# Side-chain preferences of a minibinder for an acyl-CoA thioesterase

The target was an acyl-CoA thioesterase from Halobacteriales.

Target sequence: MDDDDRFPFTTEIPVRYRDLDTLEHVNNAVYSTYLEQARVEYLREVVEADGAEMVLAHVEMDFRAPVHLGDTVGVDVRVSDLGTSSFTFAYRVRVGDEVALTAESVQVSVDPDTGSSRPLPDDWRASIRAFEDETLSEI

Starting binder sequence: QAFQPAGIWKRVRFLFREIRTEEDFEKALNELPEEAQRVVRAVLAEYPGASLHLKAQAVVLMQLSGGTLNFEQLKRLLEELAAFRRWKRALAR

Here is the predicted structure of the unmutated complex.
């Protein structure tokens, strides 16, 4: 059994009033913006942003508990799969120890001129692998 | 009969790679309630030349909300997603 959901990267996002629906919960669509912010911040921390274009190929979100005004969400991110032209983020959105949402997204490297998929830059692959291994091994 | 795993009250899955043409986008849009379709079209009309990816994002946001976002809510969320992308590109050098 391995229930160790270790995540090498976390960002904190305070809930804003405009994030709420009429039921005083974070609107489900707003979670897309939390995940996007976390993707951007992970990549800024881990890779050189030197011209690689990425598009979302797939998103899956599992809603587990509501989030309310006054909460600060922690968005935990890890790379769960590293392919030739794509990689998968796994996410955990939580308030304290309570999990509000889990998600996955697949990003594909594309040629910005043609829109065709192309291999991830070699330095991205190396940097992601090093970050994931080094950070988790220090725990 | 819908079945959800224990501890999950809603699951949303979207395959952006299946949106390859305007026809694919139209199919995805037509699965939404008619009012939600009108909202998506009205918001996207403000972005001439929007990519298929941006259009697919609008559908995903509407799916996540259960079809309930109004014009201003959908527009704001799309602009927030675009702002994060512009911020990322501004760091590229």
């Amino acid at each position: 059994m391995d229930d160790d959901d270790r995540f090498p990267f976390t960002t904190e996002i305070p809930v804003r009033y405009r994030d709420l629906d009429t039921l005083e919960h974070v609107n489900n669509a707003v979670y897309s913006t939390y995940l996007e912010q976390a993707r951007v911040e992970y990549l800024r921390e881990v890779v050189e942003a030197d011209g690689a274009e990425m598009v979302l190929a797939h998103v899956e979100m599992d809603f587990r508990a509501p989030v309310h005004l006054g909460d600060t969400v922690g968005v935990d991110v890890r790379v769960s799969d590293l392919g030739t032209s794509s990689f998968t983020f796994a996410y955990r959105v939580r308030v304290g120890d309570e999990v509000a949402l889990t998600a996955e997204s697949v990003q594909v490297s594309v040629d910005p001129d043609t829109g065709s998929s192309r291999p991830l830059p070699d330095d991205w692959r190396a940097s992601i692998r090093a970050f994931e291994d080094e950070t988790l091994s220090e725990i | 009969q819908a079945f959800q795993p224990a501890g999950i009250w809603k699951r949303v899955r979207f395959l952006f790679r299946e949106i390859r043409t305007e026809e694919d986008f139209e199919k995805a849009l037509n699965e939404l309630p008619e009012e939600a379709q009108r909202v998506v079209r009205a918001v996207l009309a403000e972005y001439p030349g929007a990519s298929l990816h941006l259009k697919a994002q609008a559908v995903v946001l509407m799916q996540l909300s259960g079809g309930t976002l109004n014009f201003e809510q959908l527009k704001r969320l799309l602009e927030e997603l675009a702002a994060f992308r512009r911020w990322k590109r501004a760091l590229a050098r």

All structures and outcomes here are computed predictions, and none was checked by experiment.

## The strand pairing and its flanks

The first trial changed the starting binder at Phe16. Under F16W, predicted affinity for the target went down sharply. Like the phenylalanine, the tryptophan lay against target Leu56, Ala57, His58 and Val59, but its backbone hydrogen bond moved from Ala57 to Val59, and packing shifted along the adjoining binder strand. The larger ring probably fitted only by disturbing that strand's pairing with the target. The starting sequence remained the working design.

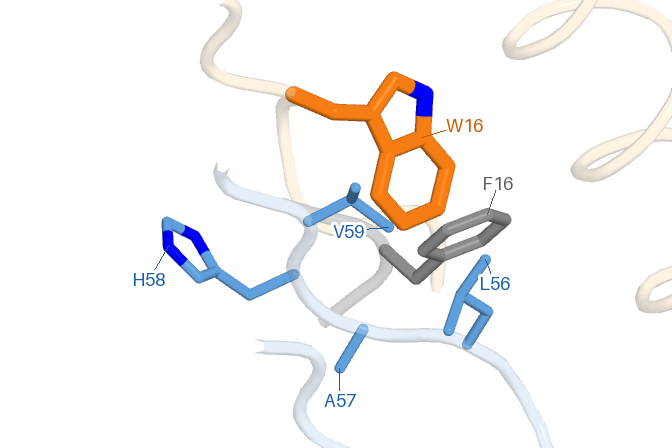
F16W beside target Leu56 to Val59, with the old binder laid onto the new pose, the old side chain gray, the new one orange and target residues blue. Throughout, dashed lines are the polar contacts of just the one model drawn; the discussion ignores those that don't recur across predictions.

Carrying W9Y, F14N and F16V, the binder was predicted to be much weaker than the working design. Binder Trp9, Phe14 and Phe16 had made backbone hydrogen bonds with target Phe63, Val59 and Ala57, respectively. The variant could not be placed reliably on the target. Losing so much aromatic surface may have undermined the pairing, although the trial did not separate the three mutations.

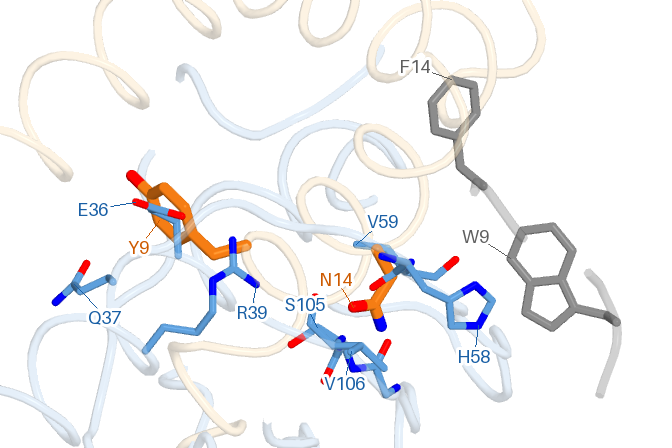
W9Y and F14N laid onto the earlier pose, with target residues including Glu36, His58, Val59 and Val106.

W9G, K10R and L81S together left the design a stronger predicted binder. Binder positions 9 and 10 kept their backbone hydrogen bonds to target Phe63, while the tryptophan's packing against target Asn28, Phe63 and Arg64 disappeared. Binder Ile8 found new contacts with target Ala65 and Pro66. In a binder loop, Ser81 only grazed target Glu36, where leucine had rested on Thr33 and Glu36. Removing bulk may have let the binder settle better, but no single mutation could take the credit. All three entered the working design.

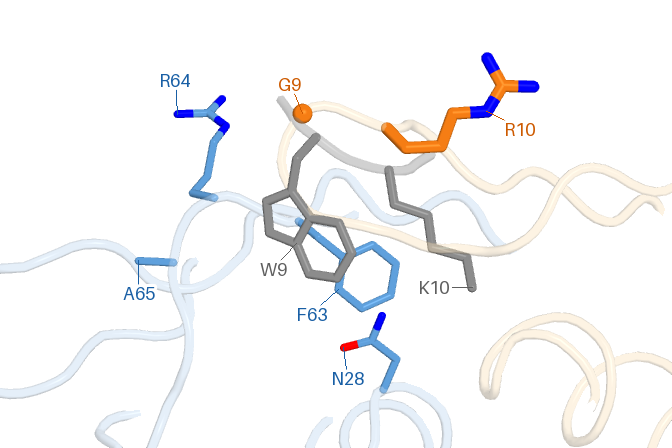
K10R and W9G near target Asn28, Phe63, Arg64 and Ala65.

## Helix contacts and charged neighbors

Applied to the working design, L77H disfavored binding in the model. Leu77, in the binder's fourth helix, had leaned on target Val30, whereas histidine only brushed Ala29 and Val30. This small nonpolar patch probably suited an aliphatic side chain better than a polar ring, and Leu77 stayed.

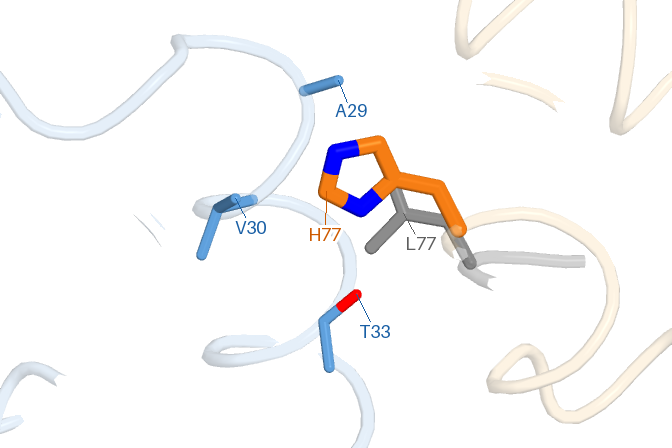
L77H near target Ala29, Val30 and Thr33.

For R11K, R17Y and R89Y, the model expected binding to fall. Binder Arg11 had formed salt bridges with target Glu60 and Asp62, but lysine reached only Glu60. Binder Tyr17 lacked the arginine's backbone hydrogen bond to target Ala57, and Tyr89 lost the contact with target Ala52. Arginine's broad charged group can span neighboring carboxylates more easily than lysine's amine, though any of these losses could have mattered. None of the mutations was kept.

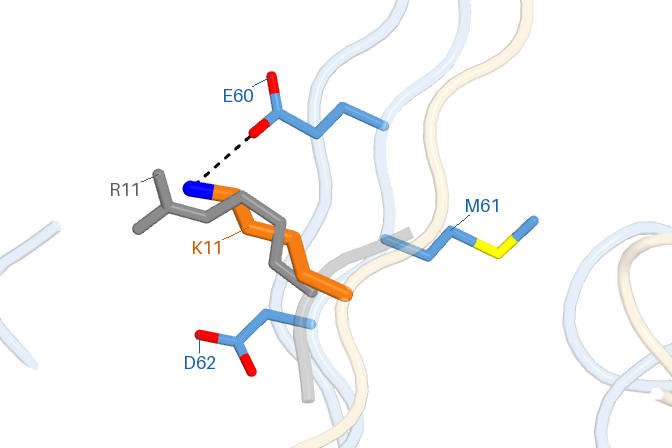
R11K beside target Glu60, Met61 and Asp62.

## The start of the strand and the interface center

With G9A, the binder's computed affinity for the target rose. Alanine kept the backbone hydrogen bond to target Phe63 and added no contact of its own. Nearby, binder Arg10 gained a hydrogen bond to target Asn28 and binder Val12 packed against target Met61, although binder Arg17 lost its bond to target Ala57. A methyl group restricts the backbone while adding little bulk, so it may have steadied the strand. Ala9 joined the working design.

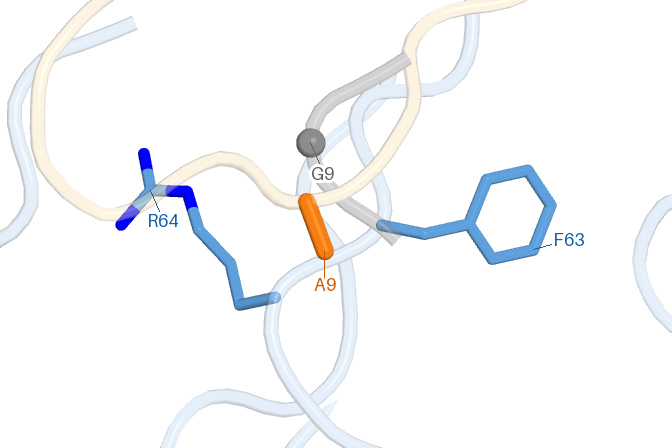
G9A beside target Phe63 and Arg64.

Under Q57E, modelled affinity went down steeply. Gln57, in the binder's third helix, had sat just within reach of target Glu36. Glutamate made no lasting target contact, and binder Ala9 lost its backbone bond to target Phe63. Repulsion between the two carboxylates plausibly shifted the binder.

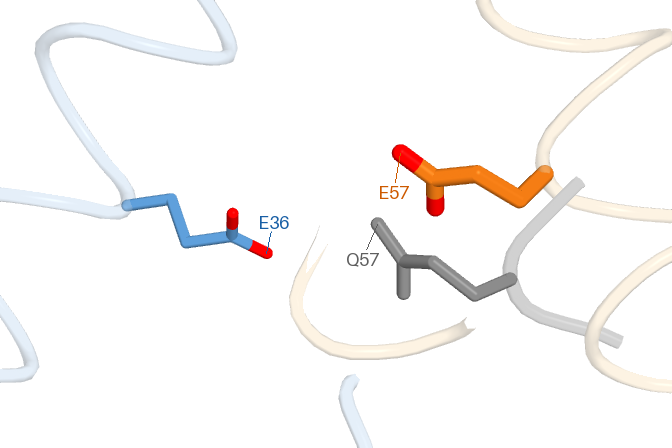
Q57E with target Glu36.

Carrying F14Q, the binder was expected to be far weaker than the working design. Binder Phe14 had packed against target Val59 while its backbone bonded to His58 and Val59, and the variant had no dependable binding pose. Glutamine offers the same backbone groups, which suggested that the ring itself helped hold the pairing together.

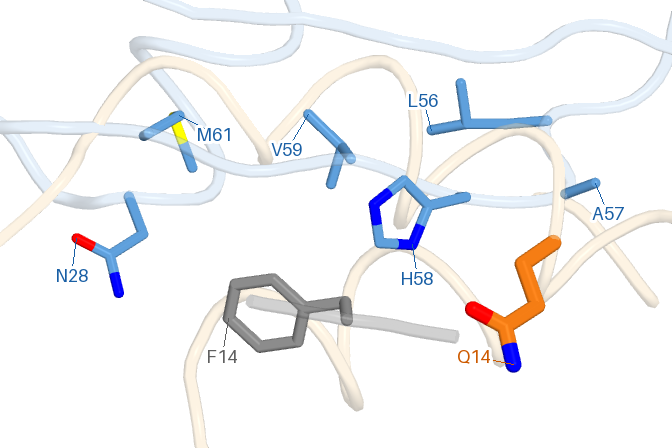
F14Q laid onto the earlier pose, near target Leu56 to Val59 and Met61.

R20N, Q57K and V60L left the design about an equally good binder in the prediction. Binder Asn20 gave up a marginal contact with target Thr114 and Gly115, while Leu60 reached target Val59. Binder Lys57 made a hydrogen bond to target Ser32 but also approached the positive charge of Arg39. Gains and costs may have cancelled, and the working design was unchanged.

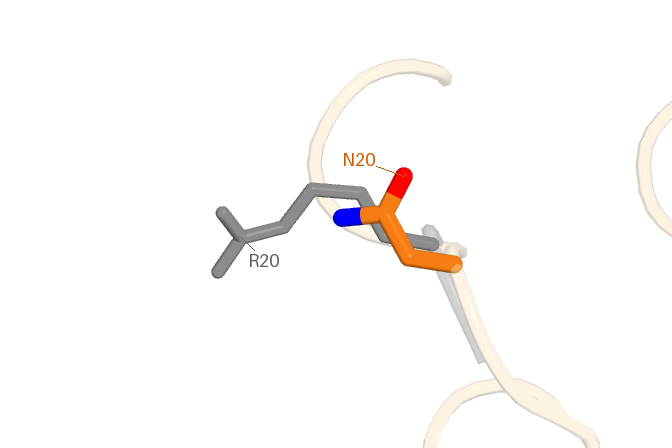
R20N with the old binder laid onto the new pose and no target residue close enough to draw.

Applied to the working design, G7V was predicted to disfavor binding. In the loop before the binder strand, glycine and valine alike only skimmed target Phe63 and Arg64, so direct contacts did not explain the drop. Contacts elsewhere were reshuffled, perhaps because a branched side chain altered the loop's shape.

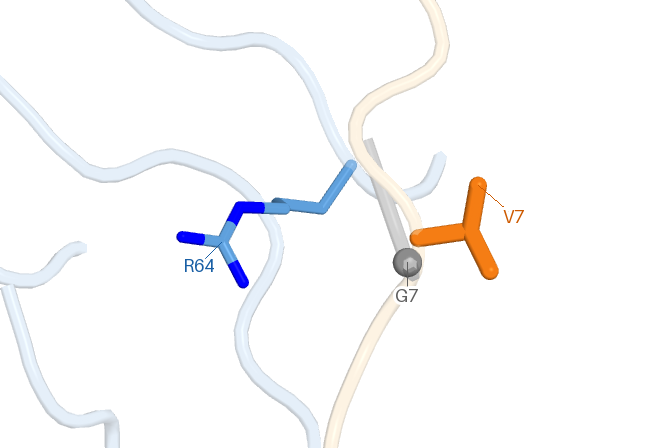
G7V near target Arg64.

## Along the target's Glu53 to Phe63 stretch

For F16P, the model expected binding to fall a long way. Binder Phe16 had covered target Leu56 to Val59 and made a backbone hydrogen bond with Ala57. No trustworthy pose emerged with proline, which lacks both the aromatic ring and a backbone NH. Together with F16W, this suggested a site sensitive to side-chain size and backbone geometry.

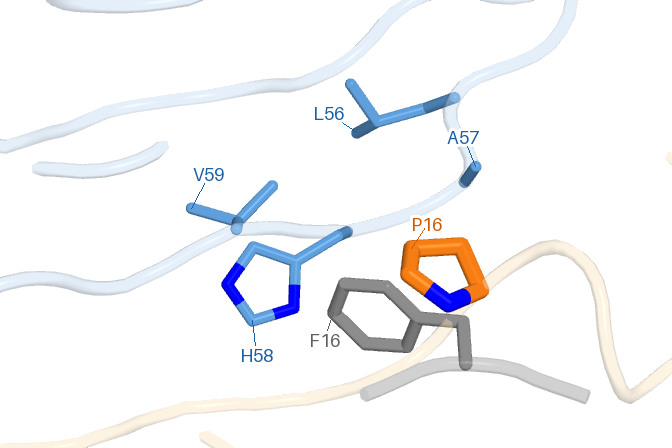
F16P with target Leu56, Ala57, His58 and Val59.

With R11W, predicted affinity fell heavily. Tryptophan could not replace the salt bridges from binder Arg11 to target Glu60 and Asp62, and the variant's placement was uncertain. Because this mutation came alone, it made a firmer case than the lysine trial that the acidic pair favored arginine.

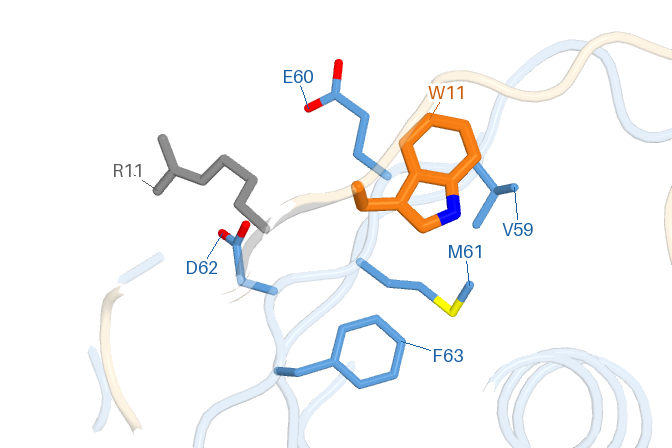
R11W with target Val59 to Phe63, including Glu60 and Asp62.

Under H53M, L77E and S81Y, computed affinity went far down. Binder His53 had hydrogen-bonded to target Glu53, Leu77 had covered target Ala29 and Val30, and Ser81 had lain at the edge of target Glu36. The mutations removed a polar partner, brought a charge to a nonpolar patch and restored bulk in the loop. Any of these could have hurt, and there was no reliable complex to inspect.

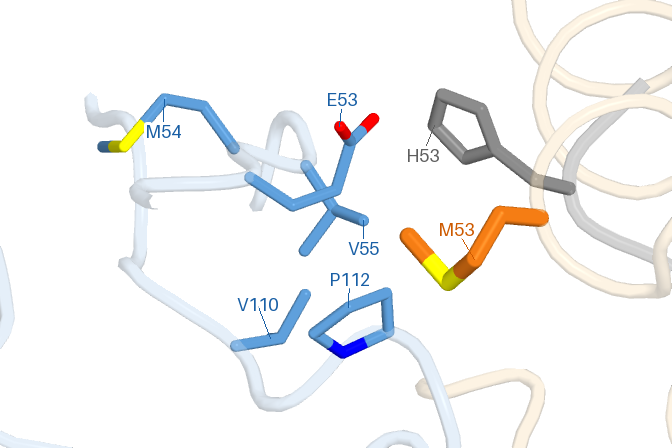
H53M with target Glu53, Met54, Val55, Val110 and Pro112.

Carrying F14L, the binder was modelled as much weaker than the working design. The contacts of binder Phe14 with target His58 and Val59 gave way to an unresolved pose. Since leucine failed as glutamine had, hydrophobicity alone seemed insufficient, and the size or flat shape of the ring probably mattered.

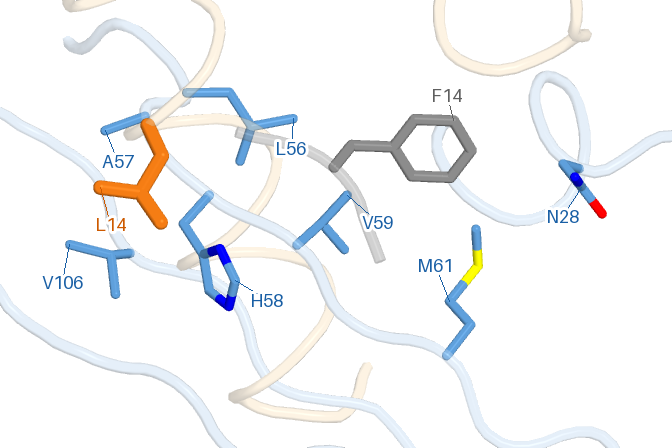
F14L laid onto the earlier pose, near target His58, Val59, Met61 and Val106.

V12W, L64I and L77T left the design a far weaker predicted binder. Binder Val12 had fitted against target Met61 and Phe63, Leu64 against target Ala29 and Ser32, and Leu77 against target Ala29 and Val30. The model found no convincing arrangement for the variant. Tryptophan may have crowded the strand, or the beta-branched replacements may have suited their helices poorly, but the effects could not be separated.

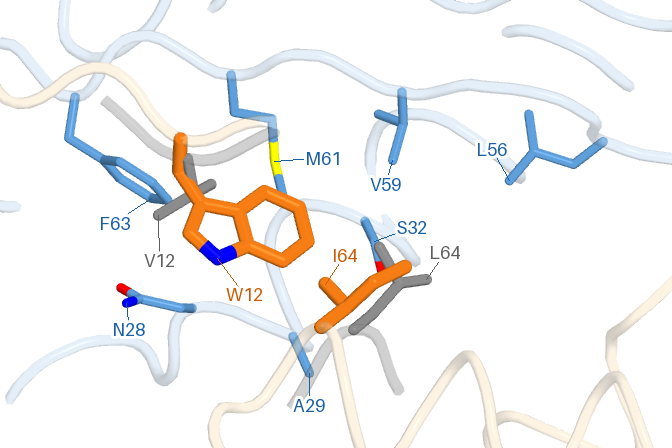
V12W and L64I with target residues including Ala29, Ser32, Met61 and Phe63.

## Around target His58 and Ala29

Applied to the working design, L15D favored binding in the model. Leu15, on the binder strand, had made only glancing contact with target Ala57 and His58. Aspartate both packed against His58 and hydrogen-bonded to it, so a short polar group apparently matched the imidazole better. Elsewhere, binder Leu64 gained packing against target Met61 and Phe63, while binder Arg10 lost its bond to target Asn28. Asp15 was carried into the working design.

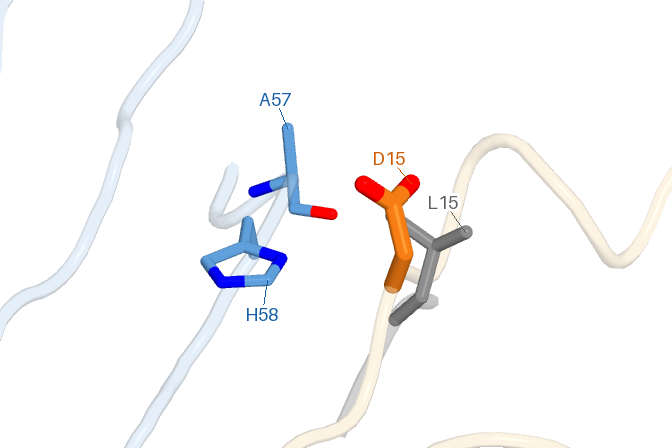
L15D beside target Ala57 and His58.

For L61Y, the model expected binding to hold about level. Leu61, in the binder's third helix, had hardly reached target Ala29 and Ser32, whereas tyrosine rested on Ala29. However, binder Leu69 lost its own contact with that alanine, and binder Arg11 lost its salt bridge to target Glu60. The exchange seemed to bring no net gain, and Leu61 was retained.

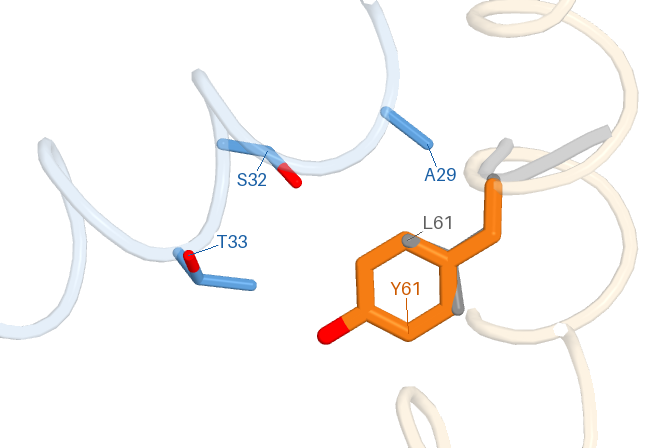
L61Y near target Ala29, Ser32 and Thr33.

With R13N, F14R and D15L, predicted affinity fell sharply. Binder Arg13 had lain against target Glu60, Phe14 had paired with target Val59, and Asp15 had bonded to target His58. The variant could not be positioned with any certainty. Earlier single mutations had favored both Phe14 and Asp15, so their loss probably contributed, while the effect of R13N remained unknown.

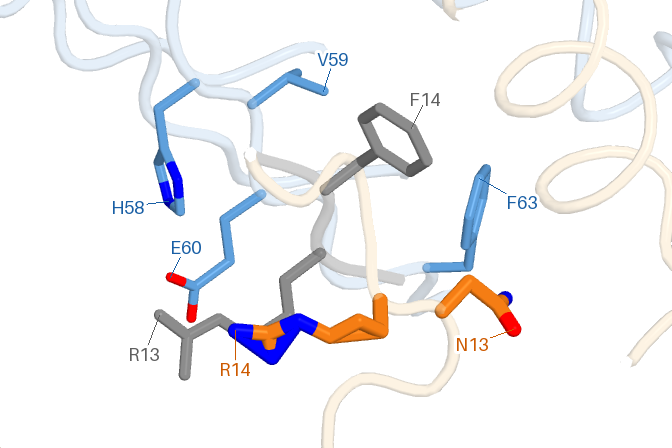
R13N and F14R laid onto the earlier pose, near target His58, Val59, Glu60 and Phe63.

## The interface as a whole

The best design carried W9A, K10R, L15D and L81S, and it was predicted to bind far better than the start, with a confidently modelled interface.

Final binder sequence: QAFQPAGIARRVRFDFREIRTEEDFEKALNELPEEAQRVVRAVLAEYPGASLHLKAQAVVLMQLSGGTLNFEQLKRLLEESAAFRRWKRALAR

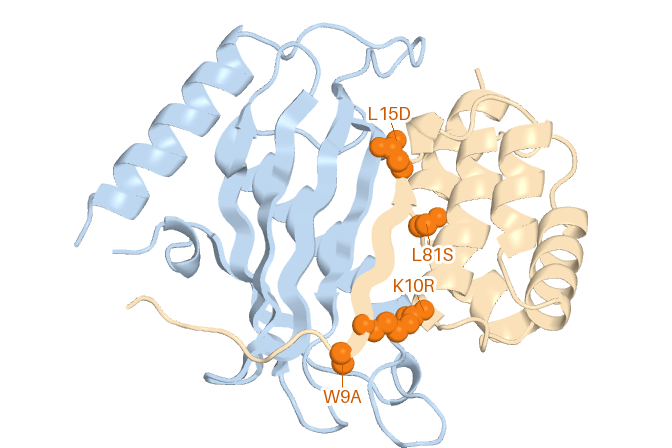
The whole final complex, with the target pale blue, the binder pale orange and side chains that differ from the start as orange spheres.

The predictions favored a binder strand paired backbone to backbone with target Ala57 to Phe63. Along that binder segment, they preferred a small alanine at 9, arginine at 11 facing target Glu60 and Asp62, phenylalanine at 14 and 16, and aspartate at 15 facing target His58. Away from the strand, they favored keeping binder Leu64 and Leu77 near the nonpolar target Ala29 and Val30, although Leu64 was never changed alone. Salt bridges from binder Glu80 to target Arg18 and from binder Arg85 to target Glu36 also appeared in the final model, but no trial probed them.

The predictions argued against replacing either phenylalanine, even with another hydrophobic residue, and against giving up Arg11. They also disfavored valine at binder position 7, polar side chains at 77, and a negative charge at 57 next to target Glu36.